# Fitting a minibinder to the endoribonuclease YbeY

The surface we are looking at belongs to the endoribonuclease YbeY from Lentisphaerota. Its floor is a set of strands carrying aromatic, aliphatic and charged side chains, and around that floor lie helical segments and loops. Our binder is a 63-residue miniprotein with three helices.

The target sequence: MKVYYSKPKKSKLIINRHLFPRLVSKTIEFVGLEVPDNSAIVINFVSDKQIRVINSQYMKHTGITDVISFSYIADGFLEADFSIFSELFICVEKAQLEAKERNLNFAEELILYVVHGILHIAGLDDISSSKRKLMRKAETECIGHLKEYFNFNSIFALGISSNATELS

The starting binder: MVKINEKKLEKYYEKMPQDSLEKLLFSLQLKLEFYEEFDEEETELFKKIYELVKKEYEKRKKQ

Plausible as they may look, all the structures and binding effects here are computed, not measured. Each mutant is made from the best design so far, which we call the template, and is compared with it.

## The middle helix and its flanks

We begin with K3E/F26W/S27I. Binder K3 lies at the fringe, while on the middle helix F26 rests on target I54 and Y58, and S27 hydrogen-bonds to target E87. The mutant is predicted to bind far worse. It cannot be placed reliably, so we have no new contacts to read. Isoleucine cannot make the serine's hydrogen bond, which may be part of the cost.

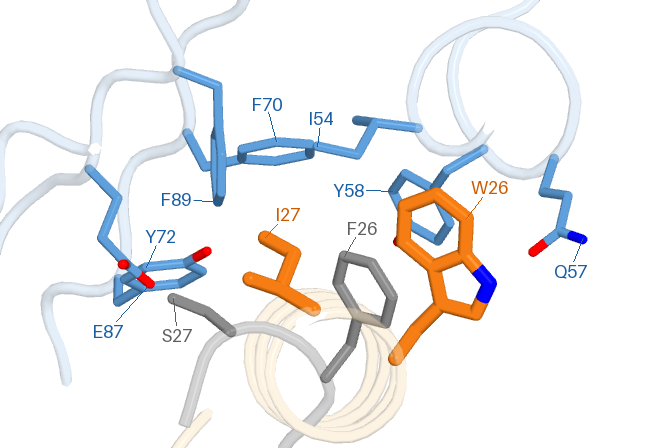
S27I and F26W near target I54, Y58 and E87, with old side chains gray, new ones orange and target residues blue. The close-ups each come from a single predicted structure, whose polar contacts are dashed; the description keeps to bonds found in a majority of the models.

In L24Q/F46I, the binder's leucine starts against target Y72, and its phenylalanine, on the third helix, against target Y4, V42 and I84. This pair comes out far behind in the prediction. Q24 still meets the target tyrosine, but I46 finds no lasting partner, and binder N5 and K8 let go of target D81. Isoleucine probably cannot cover the patch that the ring spans.

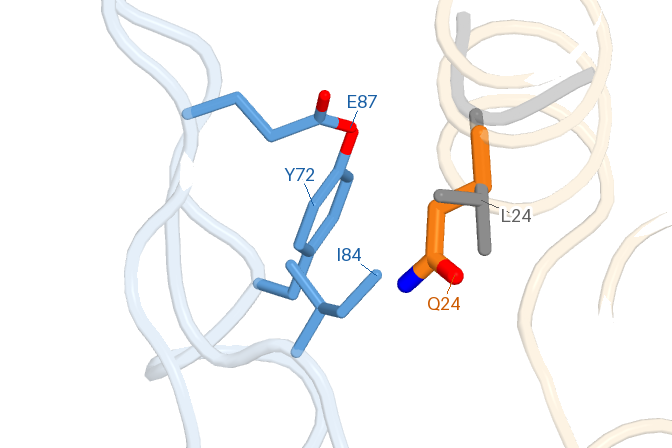
L24Q beside target Y72, I84 and E87.

L9V/F34S changes two binder residues that only graze the surface, L9 at target F82 and F34 at target P8 and K9. The prediction is essentially unchanged, and we keep the template. Both replacements stay peripheral, suggesting that neither original side chain contributes much.

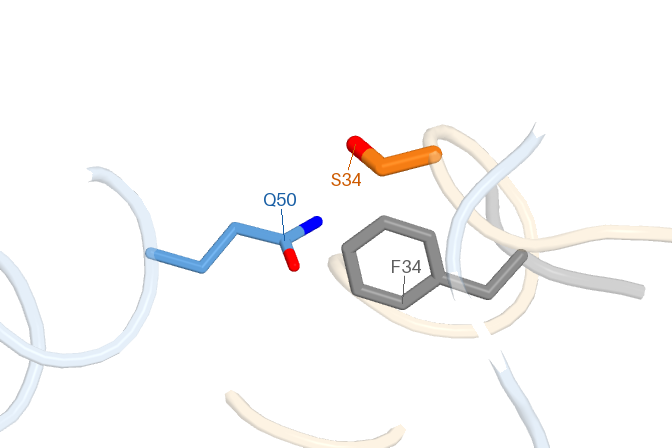
F34S near target Q50, with the old binder laid onto the new pose.

Now take N5I/L24Y/E33D. Binder N5 makes a backbone hydrogen bond to target D81, L24 lies on target Y72, and E33 brushes target K9. The calculation strongly disfavors this mutant, and no dependable bound arrangement emerges. Crowding by the larger side chain at position 24 is possible, but we have no contacts to check.

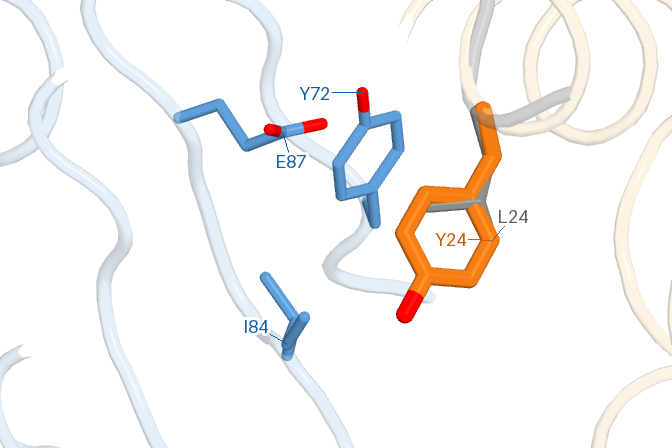
L24Y with target Y72, I84 and E87.

F34Y/E36D/F38L takes us to the end of the middle helix and the following loop, where F34 skims target P8 and K9, E36 contacts target K9, and F38 contacts target S6. It comes out level in the prediction and is set aside. Y34 gains a backbone-to-backbone hydrogen bond with target K9, while L38 keeps only a faint contact, so gain and loss may cancel.

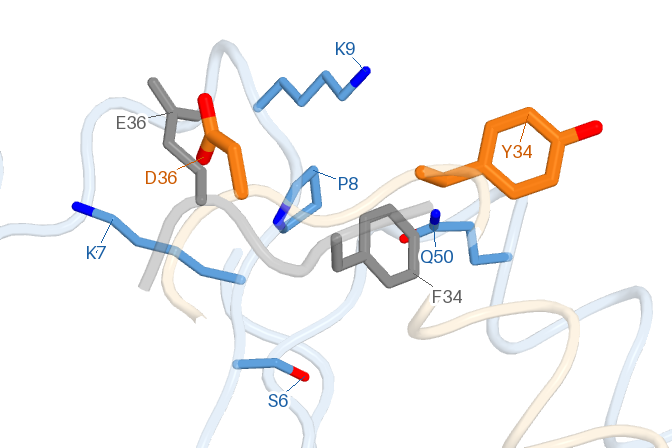
E36D and F34Y along target S6, K7, P8 and K9.

With L24I/S27N we revisit the binder's contact with target Y72 and its hydrogen bond to target E87. The combination is computed to be highly unfavorable. I24 retains its partner, and N27 hydrogen-bonds to target Y58 and Y72 instead of the glutamate. Adding hydrogen bonds need not help: the charged partner may matter more, or the branched isoleucine may fit less well.

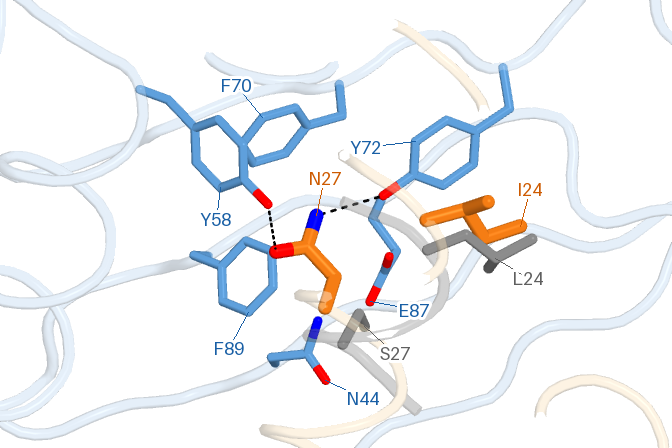
S27N and L24I among target Y58, Y72, E87 and F89.

Next comes K31R/E33I/E42M. Binder K31 lies across target V42 and forms a salt bridge with target E87, E33 is near target K9, and E42 leans on target Y4. Predicted binding is much worse. M42 and I33 keep similar contacts, but R31 sits loosely, without the bridge. Arginine preserves the charge, yet its broad, flat tip apparently suits this spot less well.

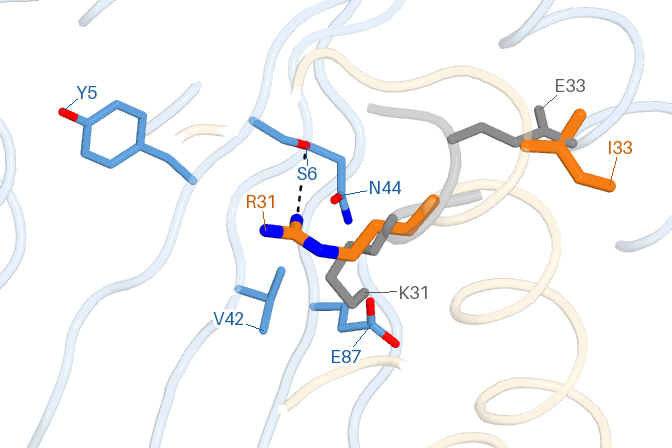
K31R and E33I with target S6, V42, N44 and E87.

F26A/E37L/L45M replaces a ring lying on target I54 and Y58, a glutamate salt-bridged to target K7, and a leucine against target Y4 and F82. The calculation finds little difference. M45 keeps both partners, A26 keeps only target Y58, and L37 disengages. The contacts do not explain why these losses cost so little. Our template is still the starting design.

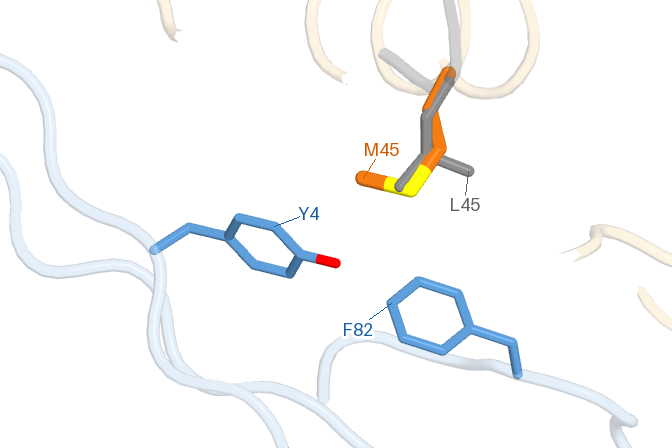
L45M next to target Y4 and F82.

## The first helix and its neighboring loops

Consider Y12L/S20T. Binder Y12 hydrogen-bonds to the backbone of target Y72 and touches target A74 and F77, while S20 hardly reaches target S71 and Y72. This mutant comes out ahead in the prediction, and both substitutions enter the template. L12 gives up the hydrogen bond but stays on target F77, T20 settles against target Y72, and binder K15 picks up target D75. Threonine's extra methyl may improve packing, or leucine may fit more easily; we cannot separate the two.

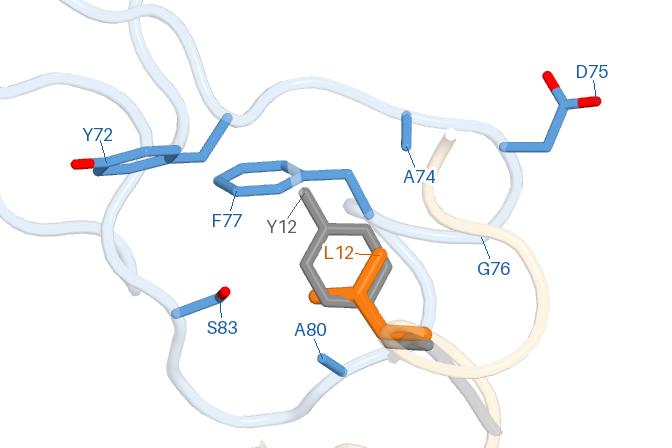
Y12L among target Y72, A74 and F77.

On this template we try V2L/K3W/K15Y. V2 contacts target K2 and F82, K3 grazes target F82, and K15 lies against target D75. The mutant is disfavored by the calculation. W3 reaches target D81, but L2 loses target K2. Y15 remains beside the target aspartate without a positive charge, so removing lysines near this acidic stretch may be the cost.

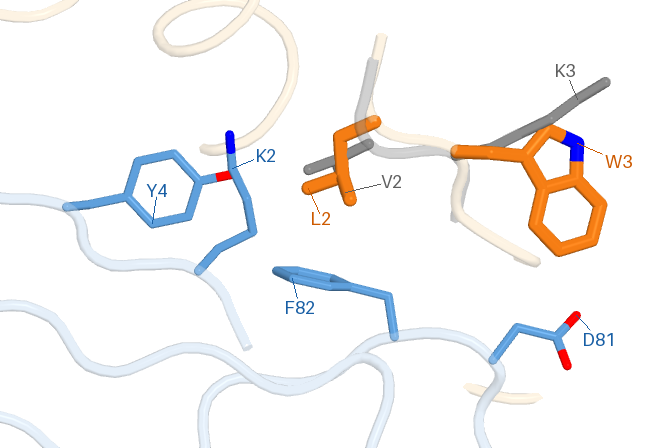
V2L and K3W near target K2, D81 and F82.

L12F/K31R/F46Y alters all three helices: L12 on target F77, K31 bridging to target E87, and F46 on target Y4, V42 and I84. It is predicted to bind much worse. F12 spreads over more surface, Y46 keeps its neighbors, and R31 hydrogen-bonds to target S6, N44 and the Y5 backbone. However, the bridge to target E87 is gone, as is one from binder K8 to target D81. Those losses plausibly outweigh the additions.

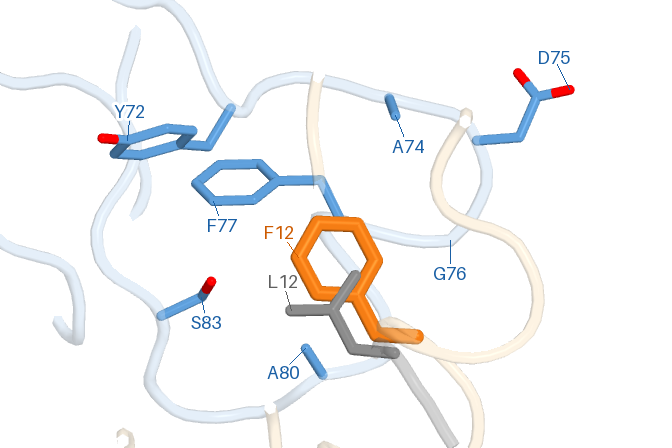
L12F with target A74, G76, F77 and A80.

K3R/L12A changes the binder's fringe lysine near target F82 and trims its leucine on target F77. The result is computed to be unfavorable. R3 stays marginal and A12 touches target G76 and F77, while binder K15 leaves target D75. A lone methyl probably buries less hydrophobic surface than leucine does.

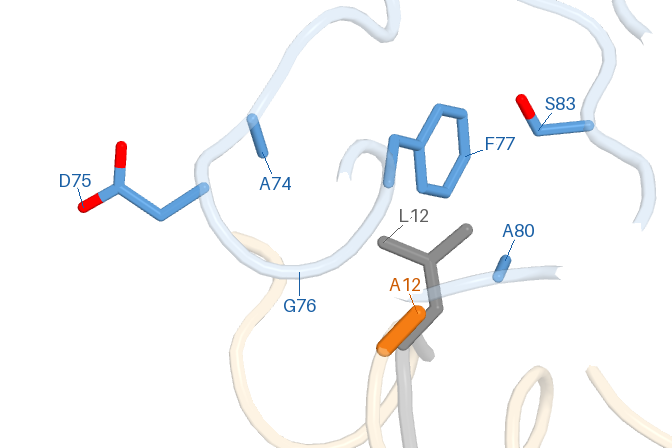
L12A beside target D75, G76 and F77.

In P17L/F34V, both original residues make only glancing contact, P17 with target A74 and F34 with target P8 and K9. The prediction puts this mutant far behind. V34 stays peripheral, but L17 engages target I73 and F77, its neighbors also gather on target I73, and binder V2 and I4 leave target F82. Perhaps the proline holds a loop shape that seats the binder's N-terminal end.

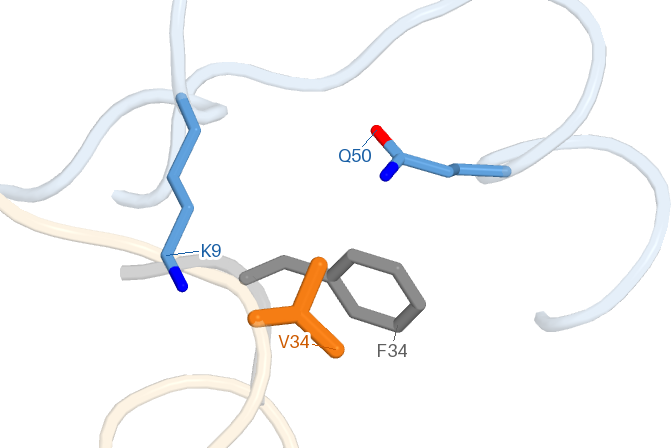
F34V near target K9 and Q50.

Then we have L12R/E33D/F38M, with L12 on target F77, E33 just reaching target K9, and F38 against target Y5 and S6. Binding is predicted to be worse. R12 restores the hydrogen bond to the backbone of target Y72, but M38 has no stable contact and binder K31 loses its salt bridge. The regained bond seems too little to compensate.

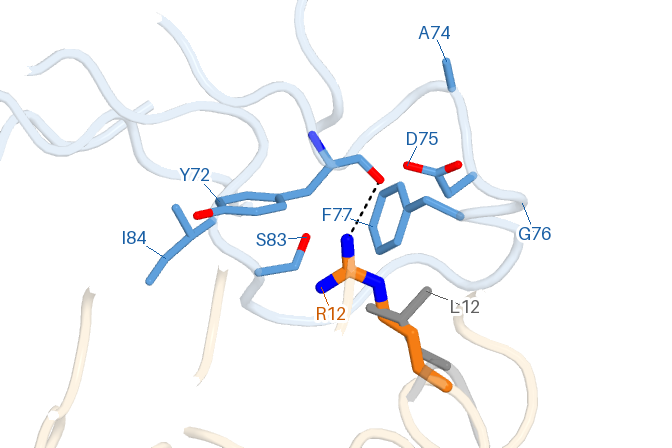
L12R among target Y72, D75 and F77.

## The target's strands and their edge

L9I/S27G/E42D involves a leucine loosely near target F82, the serine bonded to target E87, and the glutamate on target Y4. It comes out behind in the prediction. I9 and D42 behave much as their predecessors do, but G27 has no hydroxyl to offer, and binder K31 also loses its bridge. Leaving target E87 without either partner is a likely cost, and glycine may loosen the helix too.

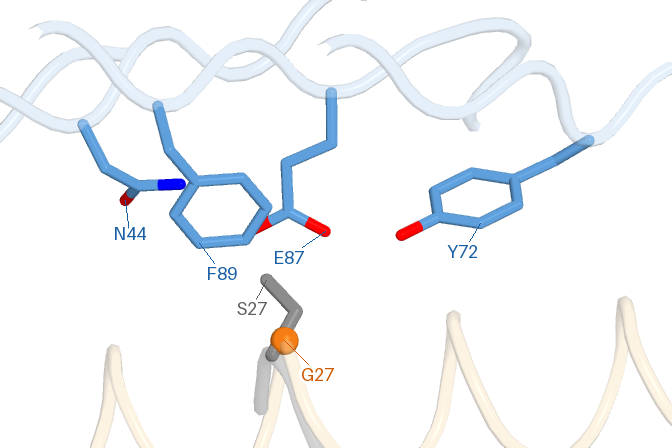
S27G facing target Y72, E87 and F89.

In L24F/E42A/F46Y, L24 starts on target Y72, E42 on target Y4, and F46 on target Y4, V42 and I84. The calculation disfavors the set. F24 adds target I84 and A42 still touches target Y4, but Y46 retains only target V42. The larger ring at position 24 may compete with the tyrosine for room.

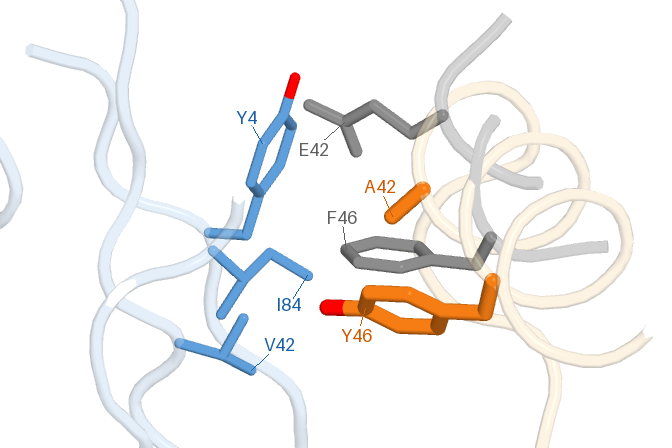
F46Y and E42A over target Y4, V42 and I84.

L9I/F34E/Y35H starts from light contacts by L9 around target F82 and by F34 at target P8 and K9, with Y35 resting on target S6. This mutant is predicted to bind far better, and all three substitutions join the template. E34 pairs its backbone with that of target K9 and hydrogen-bonds to target Q50. H35 hydrogen-bonds to target S6 and Q50 while lying along target S6, K7 and P8. Since I9 remains marginal, this polar network is the likeliest explanation, although no mutant isolates either of its members.

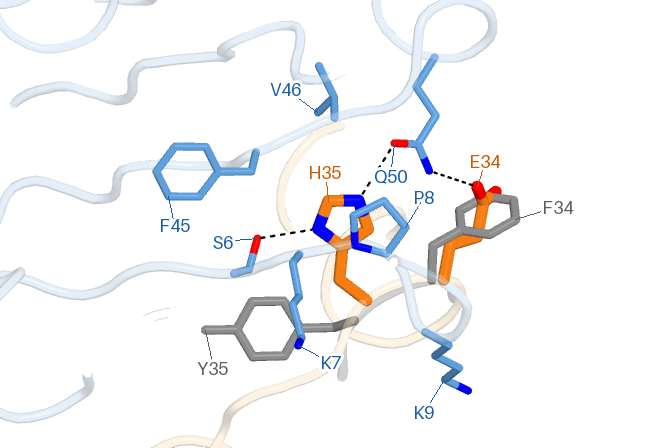
Y35H and F34E with target S6, K7, P8, K9 and Q50.

K8G/P17R/F38Y replaces the lysine bridged to target D81, the proline near target A74, and the phenylalanine on target S6. The prediction is about even, so the template stands. Y38 hydrogen-bonds to the backbone of target Y5, G8 loses the bridge, R17 has no steady partner, and binder E36 and E37 shed contacts. The new bond may offset the losses. Losing the proline is tolerated here, so the earlier P17L/F34V result may owe more to the incoming residues.

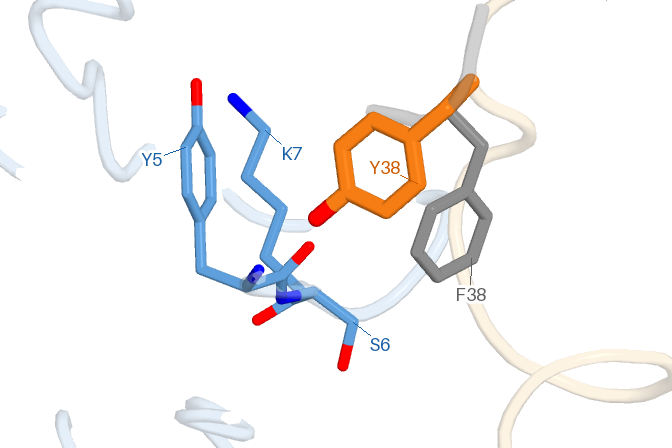
F38Y alongside target Y5, S6 and K7.

## The whole interface

The best design overall carries L9I/Y12L/S20T/F34E/Y35H. It is predicted to bind far better than the starting design, with a confidently modelled interface.

Its sequence: MVKINEKKIEKLYEKMPQDTLEKLLFSLQLKLEEHEEFDEEETELFKKIYELVKKEYEKRKKQ

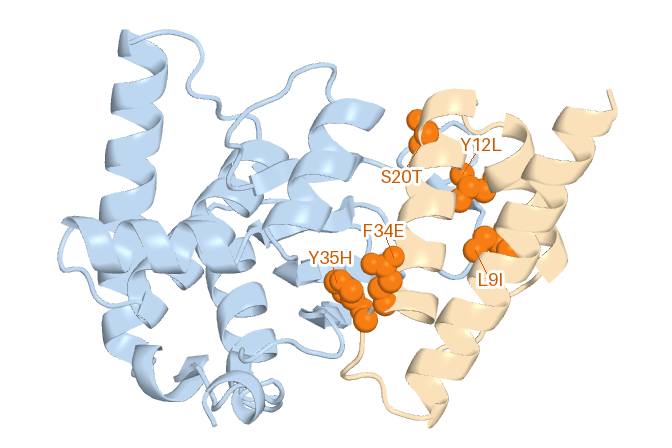
The final complex, with the target pale blue, the binder pale orange and side chains that differ from the start as orange spheres.

So what does this target want? Because substitutions come in groups, our reading of each position is an inference. At the center, the predictions favor a serine at binder position 27 and a lysine at 31, both engaging target E87. Around them they favor hydrophobic side chains of matching shape: L24 and the methyl-bearing T20 against target Y72, L12 against target F77, and F46 over target Y4 and V42. At the strand edge they favor hydrogen-bonding side chains, with E34 and H35 together reaching target S6, K9 and Q50.

The predictions argue against arginine at binder position 31, against replacing S27, L24 or F46 even with the similar residues tried, and against combining leucine at 17 with valine at 34. Binder positions 9, 37 and 45 appear more forgiving. Above all, they favor keeping the central polar pair and its hydrophobic surround intact while adding hydrogen bonds at the edge.